# Designing a minibinder against a bacterial multidrug transporter

The target was a bacterial multidrug transporter, possibly just one domain of it.

Target sequence: MVEPSKRDWKLYREKIGEWQEHYMKKLVKEYADYLCSDLPASTKFWEIEKRIKRDRKTPGVCIELRKSDMFWDIAGLIHDKVISMDDLEEFSDDLKEAVVLILRR

Starting binder: ELALRLAILNSPKLKPYKKAFDRFIKRYLEKHGDSEKSLSKAVEIAYSVAVSNVFGSRYGDRDKPLLSDEEIYEAAVEKADKQ

Predicted structure:
């Protein structure tokens, strides 16, 4: 069974909130820029609903914190460009290897 | 890498596909021989199909339904046969 170390799990719980906040700042800016564009109001309204509906399902916006999901969630964060491997510098090599392997599938 | 792939295959996220993995690995070894190289390759194929399915459903496109365990088995067999 693949399980994170106690140290990696604690570090992840400490960092995830700031990773998500930084990412959501980018999303909110993108929404604002889109809403200010020269498109029909009805087009913008339904597109922003679609974008929010999609984005709220991603780990950069919403996560249930579970140890068994940690490596998968981190791989998802990297895939979605919420973070990069550089953000994992303080984490163990075992975690980095597991995340890379999920991404390389 | 074999140990790590096996650990991920046995993780809770992939537990519903355990029978399909075991069935595929047995078939692969029966067909290709019972060497350590063959086992490593069988595990690599099972891992690739299983992780791509779960990751692609939940993180990548997120609009594809998860495959059944029979569909996972068939995908692994197809991937092995294309080598």
């Amino acid at each position: 069974m693949v399980e994170p170390s106690k140290r990696d799990w604690k570090l992840y719980r400490e960092k995830i909130g700031e990773w998500q906040e930084h990412y959501m700042k980018k999303l909110v800016k993108e929404y604002a820029d889109y809403l200010c564009s020269d498109l029909p109001a009805s087009t913008k309204f339904w597109e922003i609903e679609k974008r929010i509906k999609r984005d709220r399902k991603t780990p950069g916006v919403c996560i249930e914190l579970r140890k068994s999901d940690m490596f998968w969630d981190i791989a998802g964060l990297i895939h979605d460009k919420v973070i990069s491997m550089d953000d994992l510098e303080e984490f163990s090599d075992d975690l980095k290897e597991a995340v890379v392997l999920i991404l390389r599938r | 890498e074999l140990a790590l792939r096996l650990a991920i295959l046995n993780s809770p996220k992939l537990k519903p596909y355990k029978k399909a993995f075991d069935r595929f690995i047995k078939r692969y070894l029966e067909k290709h021989g019972d060497s350590e190289k063959s086992l490593s390759k069988a595990v690599e194929i099972a891992y690739s199909v299983a992780v791509s399915n779960v990751f692609g459903s939940r993180y990548g496109d997120r609009d594809k339904p998860l495959l059944s365990d029979e569909e996972i088995y068939e995908a692994a067999v197809e991937k092995a046969d294309k080598q």

Every structure and outcome here was computed, and no affinity was measured.

## Helix 3 and the loop after helix 1

Step 1 combined P12V, S48A and V51L. The binder's P12 lay against target S68, S48 hydrogen-bonded to the backbone of target R105, and V51 nestled among target W72, I102 and R105. With these swaps, predicted binding came out far weaker than for the starting design, which remained the parent. The variant could not be placed reliably on the target. Crowding at 51 or the lost hydrogen bond may have contributed, but neither was tested alone.

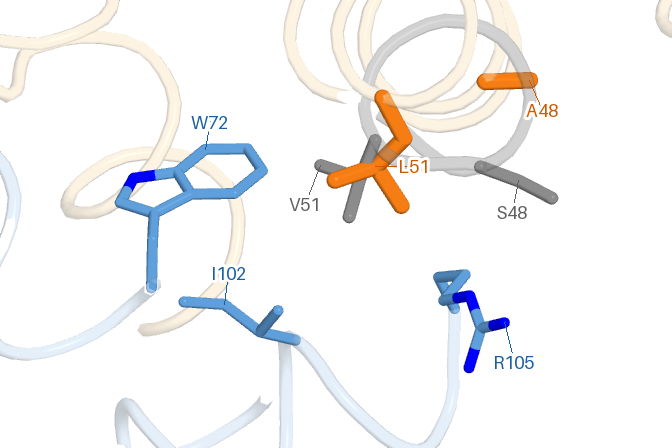
V51L and S48A overlaid on the earlier pose near target W72, I102 and R105, with old side chains gray, new ones orange and target residues blue. These views use one predicted model apiece and draw its polar contacts as dashes; the discussion ignores those that don't recur across predictions.

Step 2 paired K13Q with Y47F. K13 formed a salt bridge with target D69 and leaned on W72, while Y47 hydrogen-bonded to the backbone of target L101 and I102. Once both swaps were made, the binder was predicted to grip more tightly, and it became the parent. Q13 hydrogen-bonded to the target's D69, W72 and S68 backbone, and F47 kept a nonpolar contact with L101. Glutamine can both donate and accept hydrogen bonds, which may suit this patch, though either swap could explain the gain.

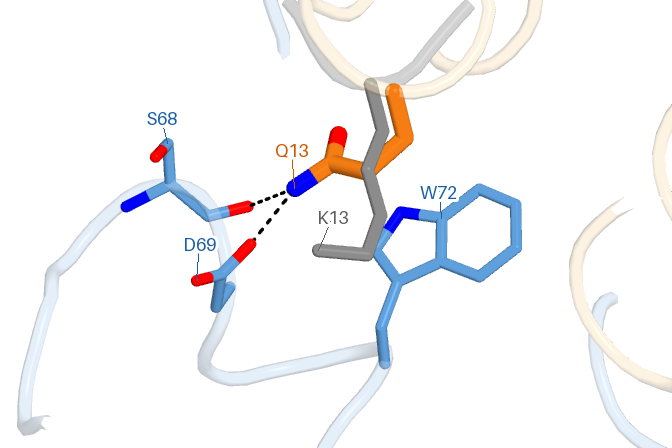
K13Q beside target S68, D69 and W72.

Step 3 examined S52G, at a helix 3 serine that only grazed target R105. Modelled binding was essentially unaffected, so the parent stayed. Glycine grazed R105 too, suggesting that the serine side chain added little.

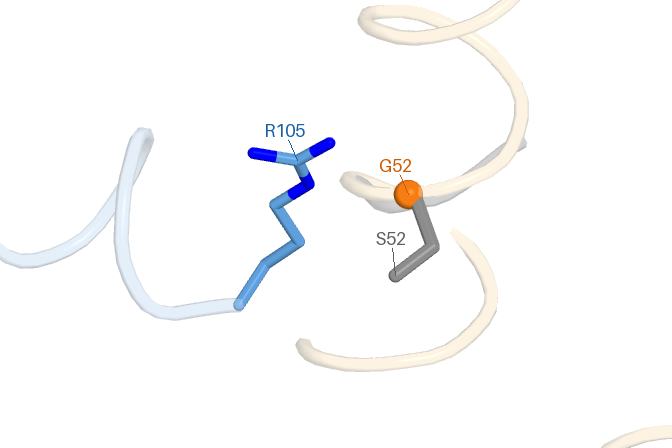
S52G beside target R105.

## The end of helix 3 and its surroundings

Step 4 made R58N and R62N. The binder's R58 had a salt bridge to target D69, and R62 had one to target D80 while resting against T58. The variant's predicted affinity decreased, and it was dropped. Neither asparagine held a steady contact, probably because a short, neutral side chain cannot replace arginine's reach and charge beside these aspartates.

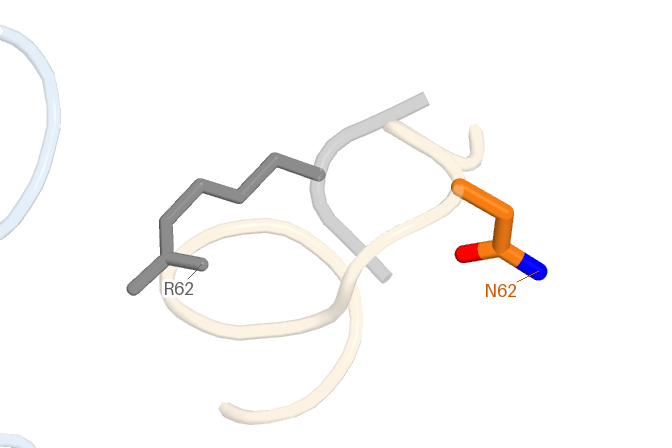
R62N with the old binder overlaid on the new pose and no target residue near enough to draw.

Step 5 brought E1A, G56E and Y59F. E1 sat near the like-charged target E97 but paired with R104, and G56 had no lasting contact. The binder's Y59 lay against target P59, W72 and G76 and hydrogen-bonded to D73. With these swaps, computed binding came out stronger, making this the new parent. E56 gained a salt bridge to target R105, A1 shed both charge interactions, and F59 kept the nonpolar packing without the bond to D73. The new ion pair and reduced repulsion are plausible reasons, but the credit cannot be divided.

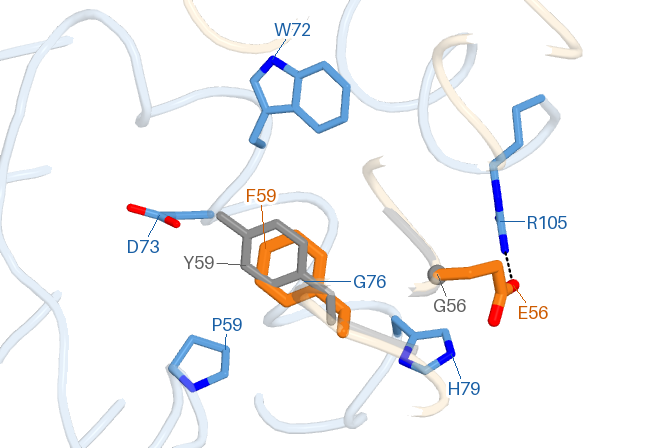
Y59F and G56E among target P59, W72, D73, G76, H79 and R105.

## The face toward target L101 and R105, and helix 4

Step 6 tried R5L with S52G. R5 rested on target L101, and S52 brushed R105. Once these were made, the binder was expected to grip more loosely, so the parent was kept. L5 and G52 touched the same partners, leaving the loss unexplained by contacts. S52G had been neutral on an earlier parent, which tentatively points to R5L.

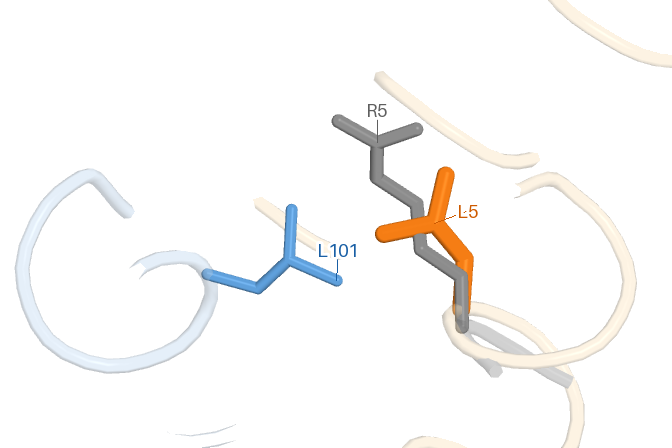
R5L beside target L101.

Step 7 examined V51I, S52D and A75L. V51 sat among target W72, I102 and R105, S52 skimmed R105, and the binder's A75, in helix 4, made no steady contact. Predicted binding was diminished, and the swaps were discarded. I51 kept valine's partners, D52 gained a salt bridge to R105, and L75 stayed off the target. Extra bulk at 51 or within the binder may have outweighed the new charge pair.

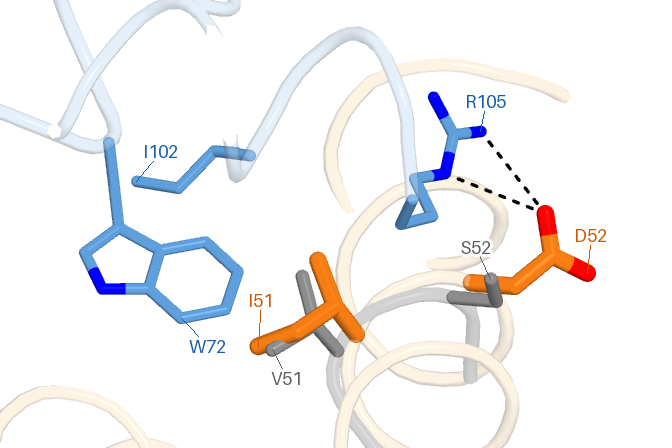
V51I and S52D near target W72, I102 and R105.

Step 8 was D81E, at a helix 4 position with no regular target contact. The variant's computed affinity was roughly maintained, and the parent stood. E81 also stayed clear of the target, as might be expected of a conservative swap away from the interface.

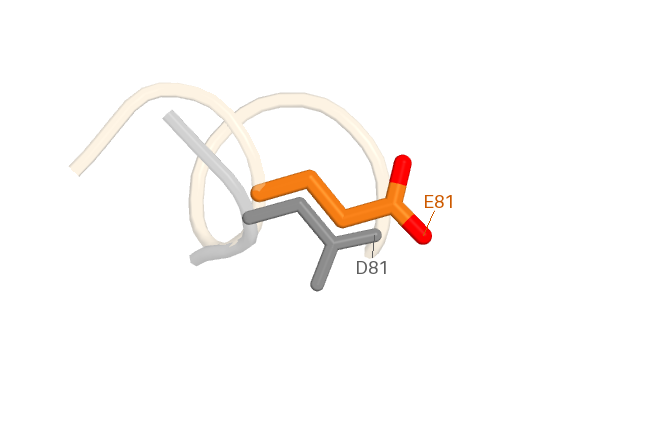
D81E, with no target residue within drawing range.

## Helix 1, its loop and the face toward target W72

Step 9 combined P12S, Q13P and S52D. P12 just reached target S68, Q13 hydrogen-bonded to S68, D69 and W72, and S52 brushed R105. With these swaps, predicted binding came out about equal to the parent's, and none was kept. S12 lost contact, P13 retained only packing against W72, and D52 formed a salt bridge with R105. Either the Q13 hydrogen bonds were dispensable or another change offset their loss.

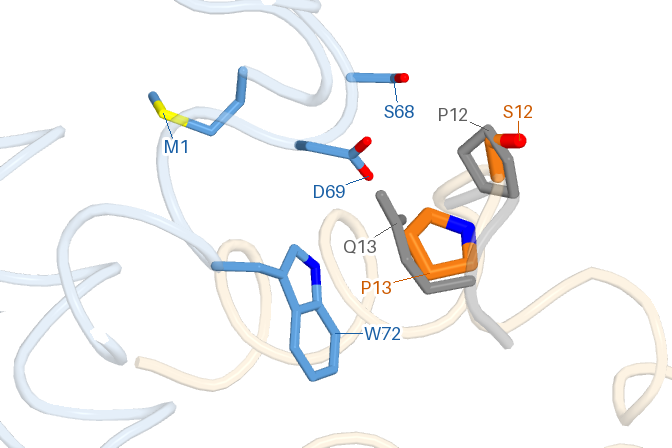
Q13P and P12S near target M1, S68, D69 and W72.

Step 10 made L4Q, where the leucine lay across target E97, A98 and L101. Once it was made, the binder was predicted to grip about as tightly as the parent, which stayed. Q4 still touched E97 and hydrogen-bonded to the backbone of target D94, apparently an even trade for the lost nonpolar contact.

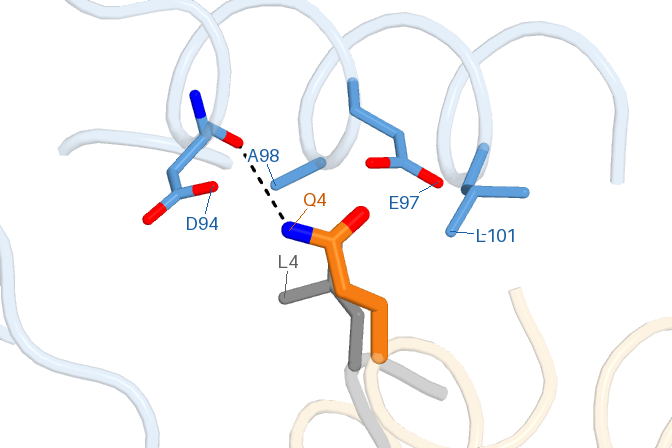
L4Q near target D94, E97, A98 and L101.

Step 11 examined A7F, I8W and F55W. A7 grazed target M1 and V2, I8 met V2 and A98, and F55 sat among target W72, A75, G76, H79, I102 and R105. Modelled binding was greatly diminished, and the variant was dropped. F7 pressed against M1 and V2, and W8 reached target F71 and W72. However, W55 lost W72 and G76, and the binder's Q13 lost its hydrogen bond to W72. Together, the larger rings probably disturbed the fit around that tryptophan.

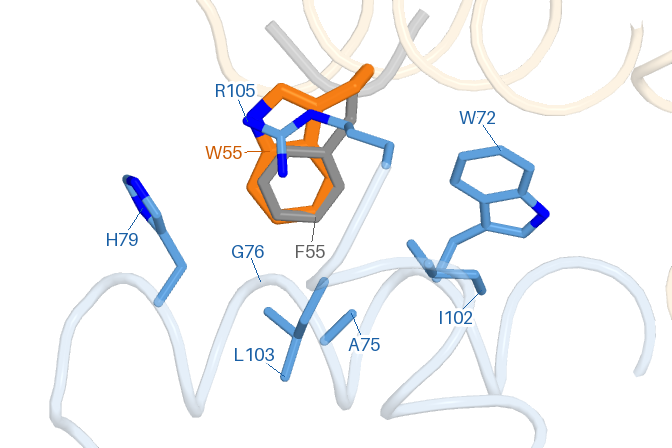
F55W among target W72, A75, G76, H79, I102, L103 and R105.

## Helix 2 and the charged edge

Step 12 was F21I, at a helix 2 residue that had no steady contact with the target. The variant's predicted affinity increased, and it took over as parent. I21 made no such contact either, so the interface does not explain the gain. A change in the binder's internal packing is one possibility.

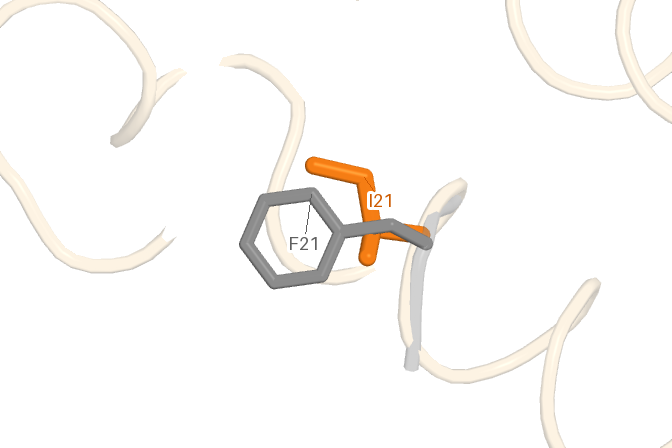
F21I, with no target residue close enough to show.

Step 13 paired R5K with E56D. R5 lay on target L101, and E56 formed a salt bridge with R105. With both swaps, computed binding came out about level with the parent's, so neither was carried forward. K5 and D56 kept those interactions, suggesting some freedom in side-chain shape when charge is preserved.

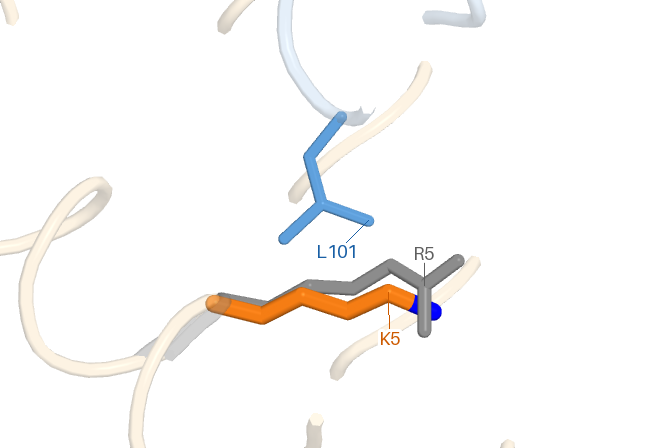
R5K beside target L101.

## Helix 3 and the patch around target W72

Step 14 made F55V alone, replacing the ring that touched target W72, A75, G76, H79, I102 and R105. Once it was made, the binder was expected to grip more loosely, and the parent was retained. V55 reached only R105, and the binder's F59 lost contact with target P59. Valine was probably too small to fill the space, even though the binder's I8 picked up W72 and I102.

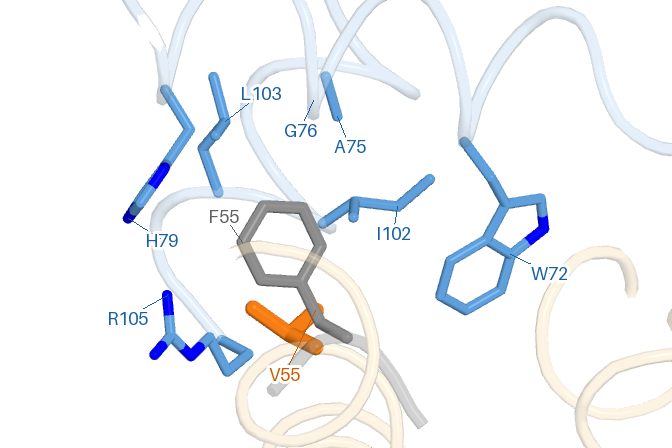
F55V among target W72, A75, G76, H79, I102, L103 and R105.

Step 15 examined L14V, V51Y and R62Y. L14 lightly touched target W72, V51 fitted among W72, I102 and R105, and R62 by now only skimmed target K57, T58 and P59. Predicted binding was sharply diminished, and the swaps were dropped. No dependable bound structure emerged. Tyrosine may have overfilled the space at 51, though the other swaps could share the blame.

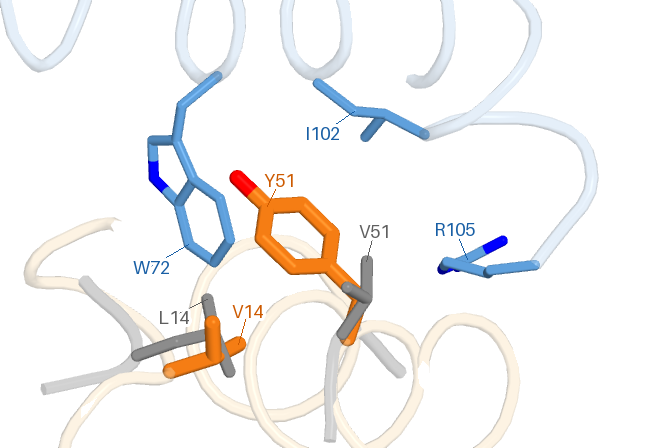
V51Y and L14V near target W72, I102 and R105.

Step 16 tried V54N with F59W. V54 rested on target W72, and F59 on target P59, W72 and G76. The variant's modelled affinity decreased, leaving the parent in place. N54 still touched W72, while W59 added contact with target T58 and hydrogen bonds to D73 and the W72 backbone. Those additions may not have paid for placing a polar amide against the target's ring, or for the extra bulk at 59.

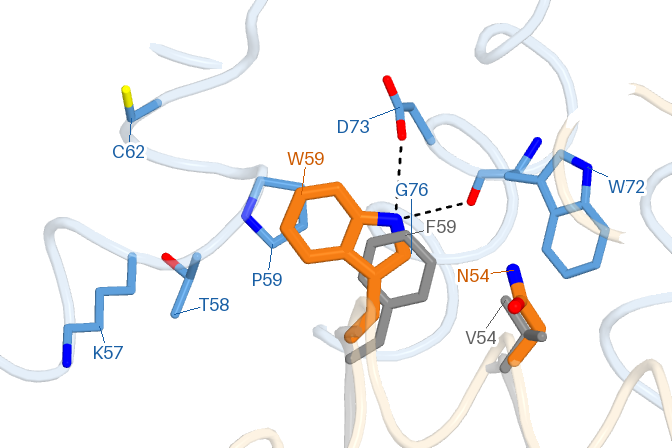
F59W and V54N near target T58, P59, W72, D73 and G76.

Step 17 combined Q13F and S52A. Q13 hydrogen-bonded to target S68, D69 and W72, and S52 lay against R105. With these swaps, predicted binding came out far weaker, and neither was kept. A52 preserved its contact, while F13 touched D69 and W72 without hydrogen bonding. Since the proline variant had lost those bonds without a net penalty, a bulky nonpolar ring against the charged D69 is the likelier, though unproven, explanation.

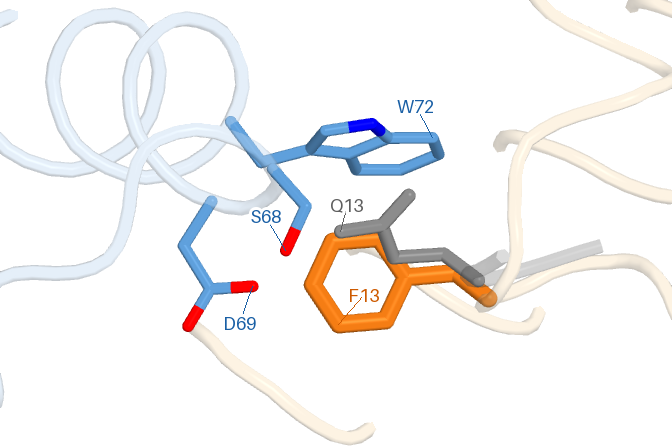
Q13F beside target S68, D69 and W72.

Step 18 made V51W and F55T. Both original residues touched target W72, I102 and R105, with F55 also reaching A75, G76 and H79. Once these were made, the binder was predicted to grip much more loosely, so the parent stayed. The variant had no credible placement on the target. Moving the bulk from 55 to 51 probably spoiled the match between the surfaces.

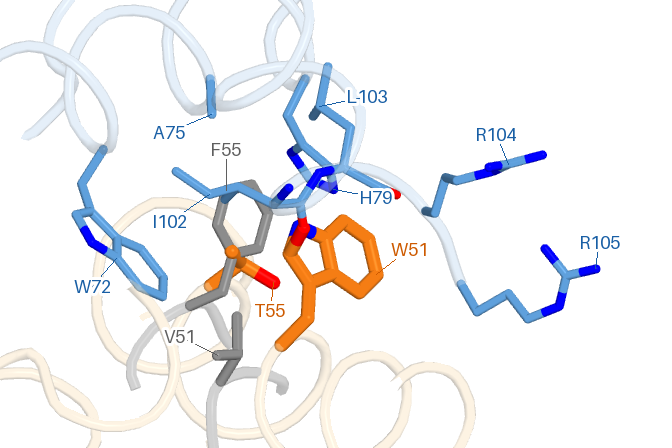
V51W and F55T near target W72, A75, H79, I102 and R105.

## What this target wants

The best design came from step 12 and carried E1A, K13Q, F21I, Y47F, G56E and Y59F. It was predicted to bind far better than the starting design, with a confidently modelled interface.

Final binder: ALALRLAILNSPQLKPYKKAIDRFIKRYLEKHGDSEKSLSKAVEIAFSVAVSNVFESRFGDRDKPLLSDEEIYEAAVEKADKQ

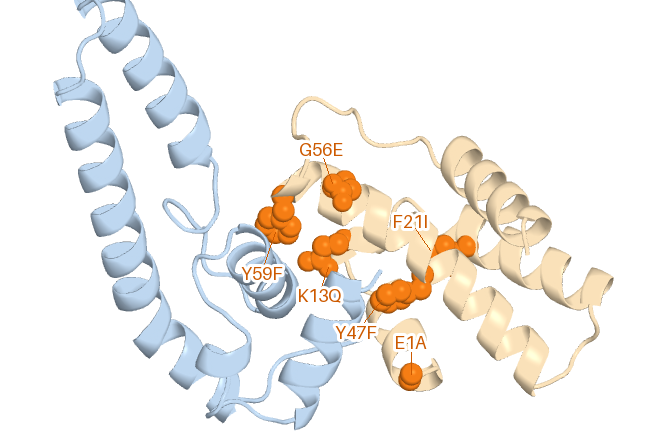
The final complex, with the target pale blue, the binder pale orange and side chains changed from the start as orange spheres.

The predictions favor a closely fitted nonpolar face on helix 3, with V51, V54, F55 and F59 around target W72 and F47 against target L101. The case for F55 is clearest, since valine alone there weakened predicted binding. Every variant with a larger residue at 51 also fared worse, although each included other swaps.

Around that face, they favor an acidic residue at 56 for target R105, R58 for target D69 and D73, and Q13 beside target S68, D69 and W72. S48 anchored the R105 backbone, while L4, R5 and I8 covered target L101. Positions 4, 52 and 81 tolerated some change, and isoleucine at 21 helped without touching the target.

The predictions argue against shrinking 55, adding bulk at 51, crowding in several large rings, or removing the arginines at 58 and 62 together, and more tentatively against phenylalanine at 13. A new salt bridge or hydrogen bond did not guarantee a better design.